Target, an HTH hxlR-type domain-containing protein: MKAARDWNCEDPQQRMVWAKITSEALKVIEGKWKIIIICQLFAAKHPLRFSALEKLIEGVNQKMLIQQLKQLEQDGIIKRTVYPQVPPKVEYELSEIGLALGPSMEALIEWAEFKNQKNKA

Starting design, an 86-residue minibinder: MSAEELEERRRALRHALYKLAIDGFFVAKKGDAEEFLKILRAARRLGRANRGDPWGRDAYRRYLEVLFFSAEAAGLEDVVEEFLRE

This is the structural model for those sequences.
């Protein structure tokens, strides 16, 4: 187990660094569609074609899905692979960095469930 | 081996390691140490089977790092230590 961060550390600048890193990380996955795309890639356990993602993500239009995939690729969260055939096969999968998001997403889900349970009480 | 056969072998290795990494995340989250060790061993078998290919060794190392990260996040460091002693 990695040593836990000391949130009570005496250095306020260190706490600001952690807040900044967290804020920047959240921007990478913010928005309606990016988390959904990541979850579908996790659930599939294999690379997916664009058309498969489009079918799995109800309500997304093609233009938006293209933009979201491009941004995720630019941020290093997914890999886009083009296979040389006719017509070319294009597949999307989580990068190693994207795969490492799993534990973070689980923690967020658990927190959200806790929050939602309290709000309904 | 032809270039086409090498590319197919590398793709198969990548896909197998990818699936193990995802399975490893879910197994580690459940705290199933025994099953997680089996996943690590399966990844090692794939790495050993492809050790003659520098690309294959690199792929194994990269996906092993993801598996180690999943173990650390789930508190299964002892499983990783056991795996490394083997």
């Amino acid at each position: 187990m990695k040593a836990a961060r000391d949130w009570n550390c005496e250095d306020p600048q260190q706490r600001m660094v952690w807040a900044k890193i967290t804020s920047e990380a959240l921007k990478v996955i913010e928005g309606k569609w990016k988390i959904i795309i990541i979850c579908q890639l996790f659930a599939a356990k294999h690379p997916l074609r664009f058309s498969a993602l489009e079918k799995l993500i109800e309500g997304v239009n093609q233009k938006m899905l293209i933009q979201q995939l491009k941004q995720l690729e630019q941020d290093g969260i997914i890999k886009r692979t083009v296979y040389p055939q006719v017509p070319p096969k294009v597949e999307y999968e989580l990068s190693e960095i994207g795969l490492a998001l799993g534990p973070s997403m689980e923690a967020l889900i658990e927190w959200a469930e806790f929050k939602n349970q309290k709000n309904k009480a | 081996m032809s270039a086409e056969e090498l590319e197919e072998r590398r793709r198969a290795l990548r896909h197998a390691l990818y699936k193990l990494a995802i399975d490893g995340f879910f197994v580690a989250k459940k705290g199933d140490a025994e099953e997680f060790l089996k996943i690590l061993r399966a990844a090692r078998r794939l790495g050993r089977a492809n050790r003659g290919d520098p690309w294959g060794r690199d792929a194994y190392r990269r996906y092993l790092e993801v598996l180690f990260f999943s173990a650390e996040a789930a508190g299964l460091e002892d499983v990783v230590e056991e795996f490394l002693r083997e």

The site centers on a nonpolar helical patch of the target: Phe42, Leu99, Ala100, Gly102 and Pro103. Around it lie the target's Lys45–Pro47 loop, strand residues Lys79, Tyr83, Glu93 and Leu94, acidic Glu96 and Glu106, and N-terminus. The binder meets this surface mainly with helices 1 and 3.

All structures and binding outcomes here are computed predictions, not measurements. Each step makes replacements in the reference, the best design so far, and is compared with it.

## Step 1

Glu7Met, His15Ile, Lys19Asp and Phe25Ile, all in helix 1, are expected to reduce affinity greatly. In the reference, His15 rests on target Pro47 and Phe25 covers target Gly102 and Pro103. Losing these rings may matter, but the variant cannot be placed reliably, so its contacts are unknown.

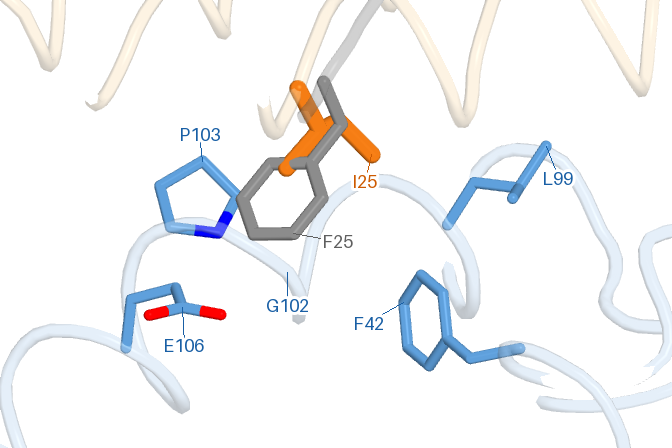
Phe25Ile near target Gly102 and Pro103, with the old side chain gray, the new one orange and target residues blue. Dashes in these pictures mark polar contacts in a single prediction; only those that persist from model to model count as bonds in the text.

## Step 2

A large drop in affinity is expected from Asp23Glu with Phe25Tyr. The first lengthens the acid paired with target Lys45, and the second adds a hydroxyl over the nonpolar patch. Either could spoil the fit, and the binding geometry is uncertain.

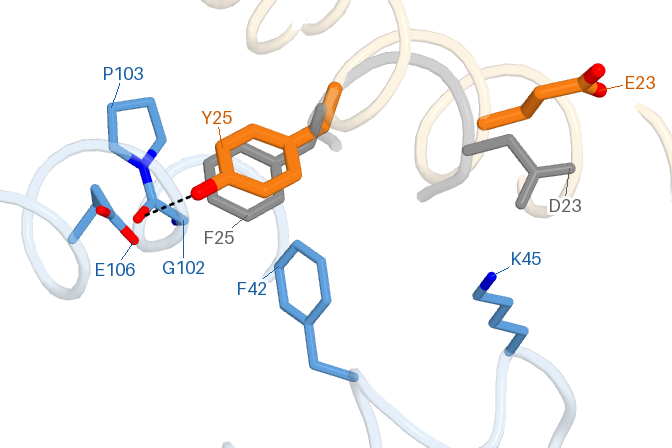
Phe25Tyr and Asp23Glu with target Phe42, Lys45 and Pro103.

## Step 3

Arg11Glu, His15Arg, Ile22Lys and Phe69Tyr together are expected to reduce affinity. Ile22 normally nestles against target Phe42, Lys45 and Leu99. A lysine would bring positive charge to a greasy spot beside another lysine, though no dependable model shows this.

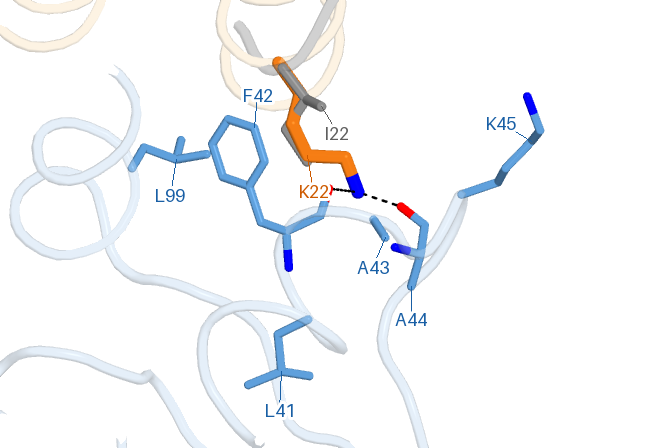
Ile22Lys among target Phe42, Lys45 and Leu99.

## Step 4

Expected affinity falls with Tyr18His and Glu77Met. Tyr18 spans target Lys45, His46, Glu93 and Leu99 and hydrogen-bonds to the target's Leu94 backbone, while Glu77 in helix 4 touches target Met1. Histidine may be too short for that bond, but its placement is unresolved.

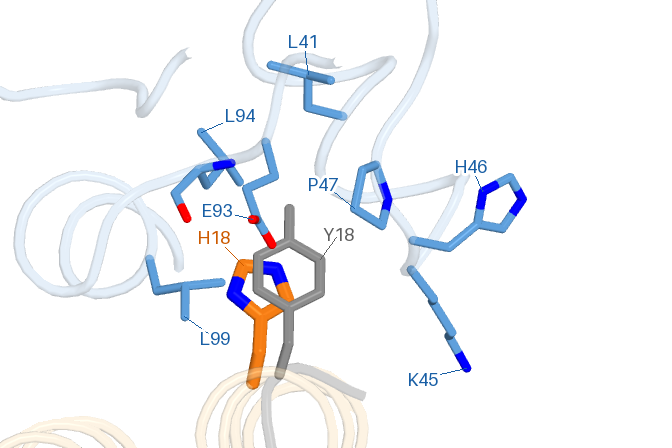
Tyr18His beside target Lys45, Glu93 and Leu94.

## Step 5

Lys19Asn, Phe25Pro, Phe26Val and Lys29Arg are expected to lower affinity. They remove rings lying on target Pro103 and Lys45 and alter the salt-bridge partner of target Glu106. Proline could also distort helix 1, though the model is too uncertain to tell.

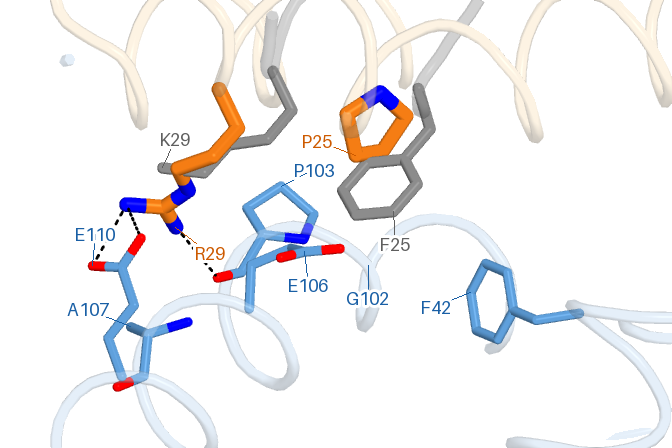
Phe25Pro and Lys29Arg near target Pro103 and Glu106.

## Step 6

Ile22Lys with Glu77Asp is expected to reduce affinity sharply. No reliable complex emerges, but a second loss involving Ile22Lys suggests that target Phe42 and Leu99 prefer a nonpolar neighbor. The shorter acid near target Met1 may also contribute.

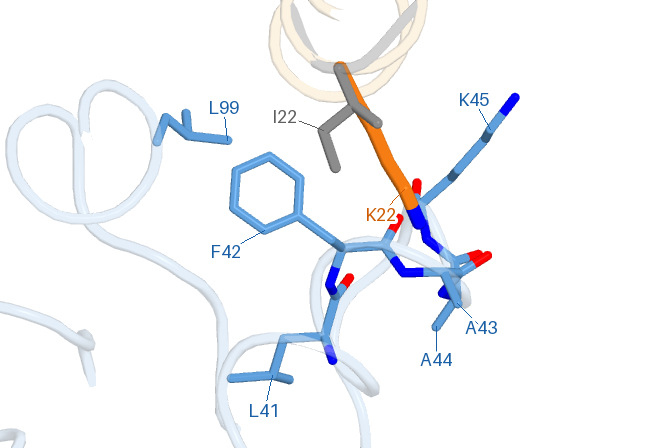
Ile22Lys overlaid on the reference pose, near target Phe42, Lys45 and Leu99.

## Step 7

Ala21Tyr alone is expected to cut affinity severely. The helix 1 alanine only grazes target Leu99, and the variant has no trustworthy placement. A light contact need not mean spare room, and a bulky ring probably does not fit.

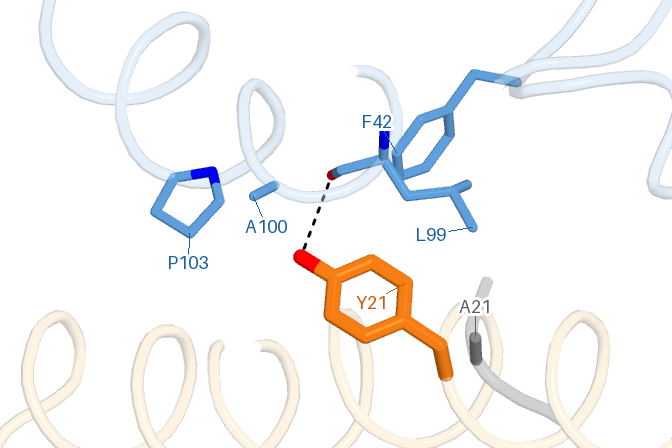
Ala21Tyr beside target Phe42 and Leu99.

## Step 8

With His15Glu, Tyr18Lys, Val66Tyr and Glu72Trp, much weaker binding is expected. The tyrosine bonded to target Leu94 disappears, and helix 3 gains bulk where Val66 meets target Glu96 and Leu99. Both are plausible causes, but the new contacts are undetermined.

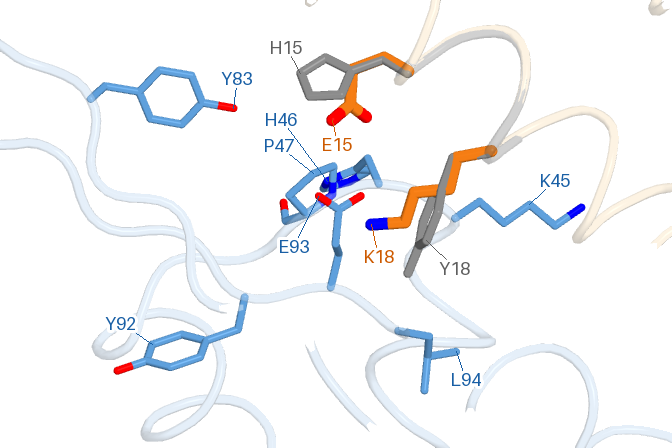
Tyr18Lys and His15Glu superimposed on the reference pose, with target Pro47, Glu93 and Leu94.

## Step 9

His15Arg with Ser70Thr is expected to enhance affinity. Where histidine leans on target Pro47, arginine reaches out to hydrogen-bond with target Tyr83 and form a salt bridge with target Glu91, which may explain the gain. Thr70 in helix 3 brushes target Pro103 as binder Phe69 leaves it, and binder Ala21 settles against target Leu99. Both replacements enter the reference.

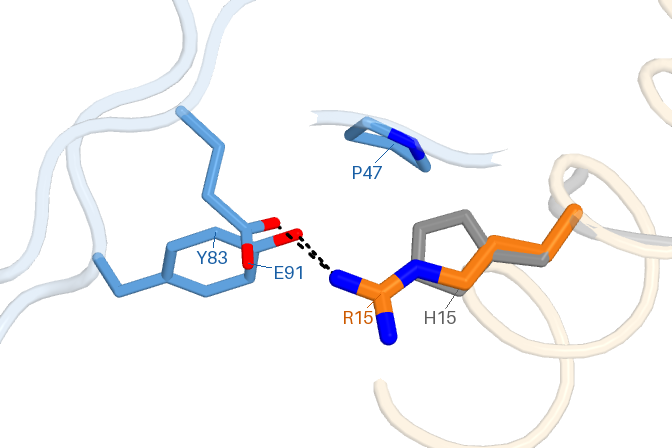
His15Arg with target Pro47, Tyr83 and Glu91.

## Step 10

Tyr18Met, Ala21Phe, Arg62Lys and Val66Tyr are expected to reduce affinity heavily. Methionine cannot reproduce the hydroxyl bond to target Leu94, the new rings may crowd target Leu99, and target Glu96 has its salt-bridge partner changed. Without a credible complex, these explanations remain tentative.

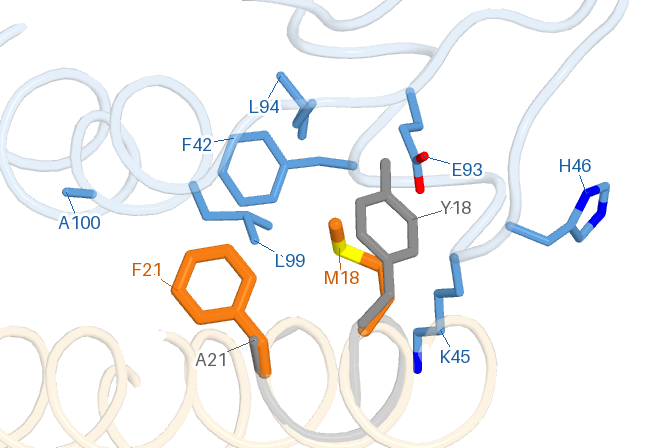
Tyr18Met and Ala21Phe mapped onto the reference pose, near target Leu94 and Leu99.

## Step 11

Arg11Glu, Arg14Tyr, Phe26Tyr and Phe69Tyr raise the expected affinity. Arg14 pairs with target Glu93 but sits near the like-charged target Lys79, whereas Tyr14 hydrogen-bonds to that lysine and still touches the glutamate. Tyr26 stays against target Lys45 and adds a hydrogen bond to the target's Phe42 backbone. Less repulsion and new bonds plausibly help, though no replacement is isolated.

Glu11 loosens contact with target Tyr83, Tyr69 remains on target Ala100, and binder Arg15 switches from target Glu91 to Glu93. All four replacements are kept.

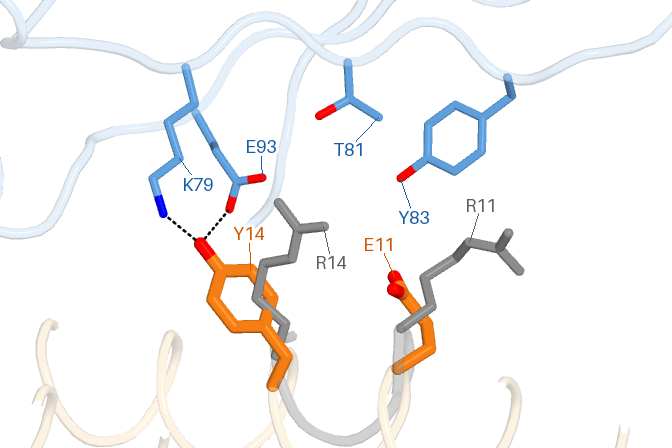
Arg14Tyr and Arg11Glu facing target Lys79, Tyr83 and Glu93.

## Step 12

A steep loss of affinity is expected from Tyr18Phe, Phe25Leu, Tyr63Phe and Glu77Arg. Phe18 lacks the hydroxyl that bonds to target Leu94, and Leu25 replaces a ring spread over target Phe42, Gly102, Pro103 and Glu106. The model is too doubtful to separate these effects from the others.

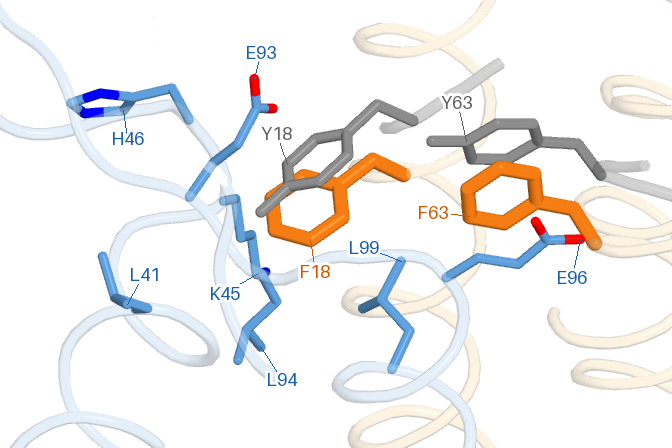
Tyr18Phe and Tyr63Phe near target Leu94, Glu96 and Leu99.

## Step 13

Arg15Lys, Phe25Tyr, Tyr63Ile and Ala73Leu are expected to weaken binding greatly. Phe25 and Ala73 both lie against target Pro103, so enlarging them may crowd it, while lysine may reach target Glu93 less well. The variant's position remains uncertain.

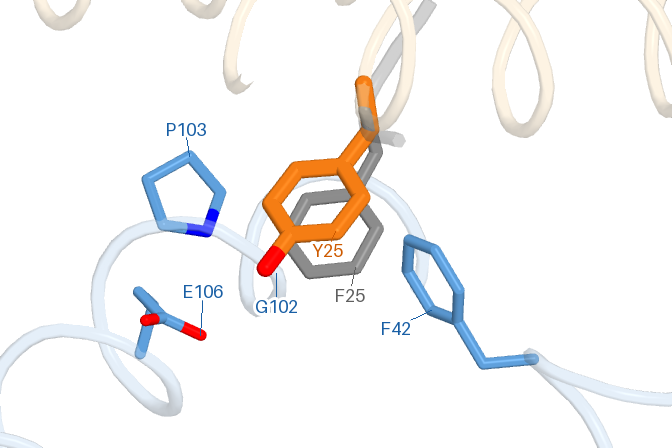
Phe25Tyr with target Phe42, Gly102, Pro103 and Glu106.

## Step 14

Affinity is expected to decline with Tyr14Glu, Ile22Val, Gly47Ala and Glu72Arg. The smaller Val22 loses target Phe42 and Leu99, and binder Tyr26 loses its backbone bond, suggesting a looser core. Glu14 pairs with target Lys79 but approaches the like-charged target Glu96. Arg72 leaves target Lys2, and binder position 47 in helix 2 stays off the interface.

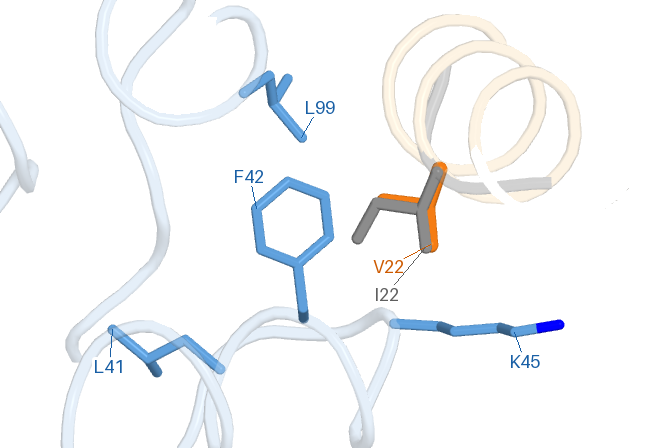
Ile22Val among target Phe42, Lys45 and Leu99.

## Step 15

On its own, Phe25Tyr is expected to reduce affinity greatly. The ring keeps target Phe42 and Gly102 but loses Pro103 and Glu106, suggesting that the hydroxyl cannot fit without shifting it. This replacement could be enough to explain steps 2 and 13.

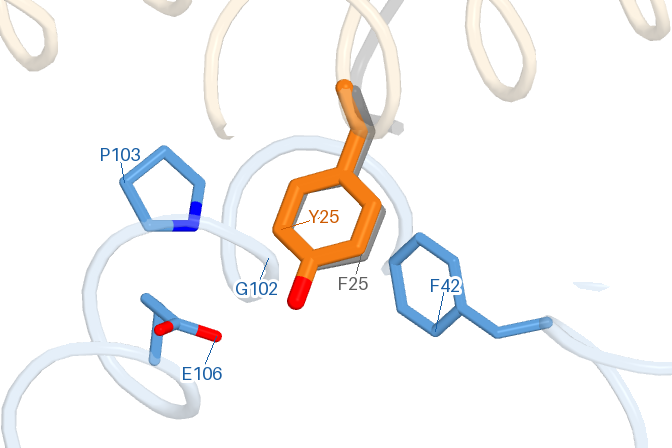
Phe25Tyr alongside target Phe42, Gly102, Pro103 and Glu106.

## Step 16

Lys19Arg and Val27Ala, both in helix 1, are expected to enhance affinity and are carried forward. Arg19 only skims target Lys45, and position 27 makes no lasting target contact before or after. The contacts do not explain the gain.

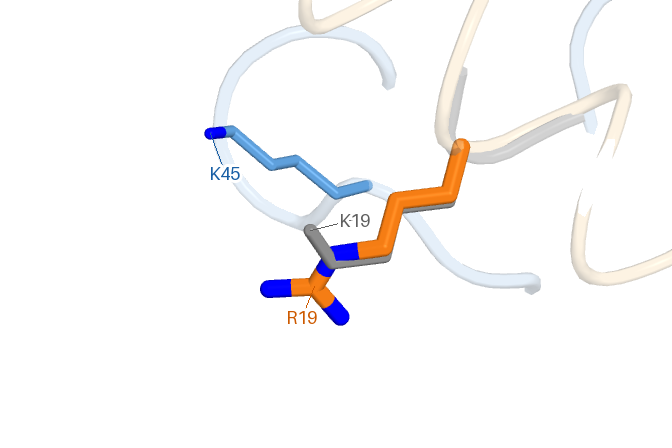
Lys19Arg near target Lys45.

## Step 17

Higher affinity is expected from Tyr63Leu, which joins the reference. This helix 3 side chain keeps target Glu96 but gives up Leu99. Meanwhile, binder Tyr14 gains a hydrogen bond to target Glu96, and binder Glu72 gains one to the target's Lys2 backbone. The smaller residue may let the surfaces settle together.

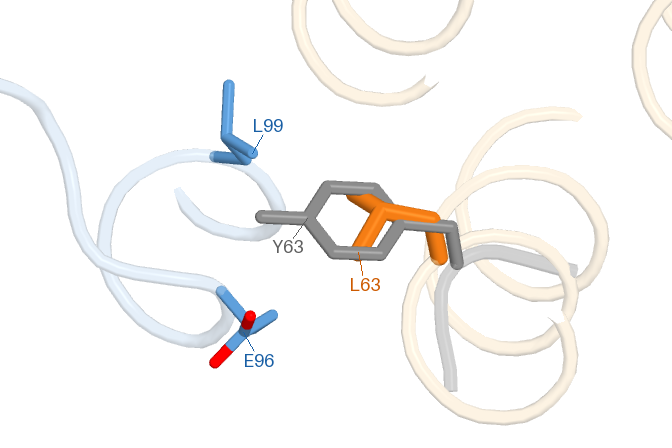
Tyr63Leu beside target Glu96 and Leu99.

## Step 18

Glu72Arg is expected to leave affinity essentially unchanged, and the reference stays. The hydrogen bond from helix 3 to the target's Lys2 backbone disappears without a substitute, suggesting that it contributes little.

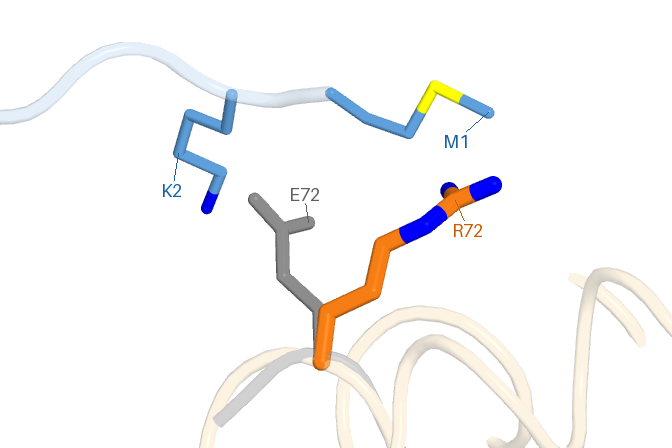
Glu72Arg near target Met1 and Lys2.

## Step 19

Arg15Leu, Tyr18Leu, Arg62His and Leu63Asn are expected to reduce affinity drastically. They remove the arginines paired with target Glu93 and Glu96 and the hydroxyl bonded to target Leu94. Those losses probably matter, although no reliable arrangement shows what replaces them.

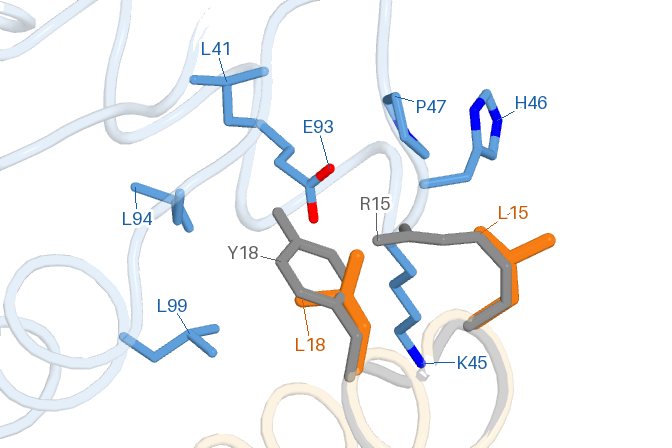
Tyr18Leu and Arg15Leu overlaid on the reference pose, with target Pro47, Glu93 and Leu94.

## The resulting design

The best design overall comes from step 17: MSAEELEERREALYRALYRLAIDGFYAAKKGDAEEFLKILRAARRLGRANRGDPWGRDAYRRLLEVLFYTAEAAGLEDVVEEFLRE

It carries Arg11Glu, Arg14Tyr, His15Arg, Lys19Arg, Phe26Tyr, Val27Ala, Tyr63Leu, Phe69Tyr and Ser70Thr. Its interface is modelled with confidence, and its expected affinity is far above that of the start.

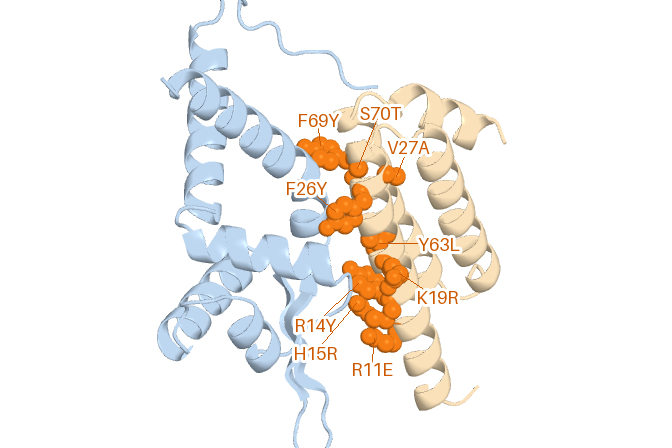
The final complex, with the target pale blue, the binder pale orange and side chains that differ from the start as orange spheres.

## What this target wants

The predictions favor a closely fitted core on binder helix 1: Tyr18 bonding to the target's Leu94 backbone, a small residue at 21, nonpolar Ile22 against target Phe42 and Leu99, and Phe25 over target Gly102 and Pro103. Of these, only positions 21 and 25 are tested alone.

Around the core, they favor hydrogen-bonding tyrosines at binder positions 14 and 26, and complementary charges: binder Arg15, Asp23, Lys29 and Arg62 opposite target Glu93, Lys45, Glu106 and Glu96, respectively. On helix 3, leucine is preferred to tyrosine at 63, alongside compact Val66, Thr70 and Ala73, while position 72 tolerates a charge reversal.

The predictions argue most directly against tyrosine at binder position 21 or 25. Combined replacements also suggest avoiding the loss of Tyr18, a charged or smaller residue at 22, and extra bulk at 66 or 73.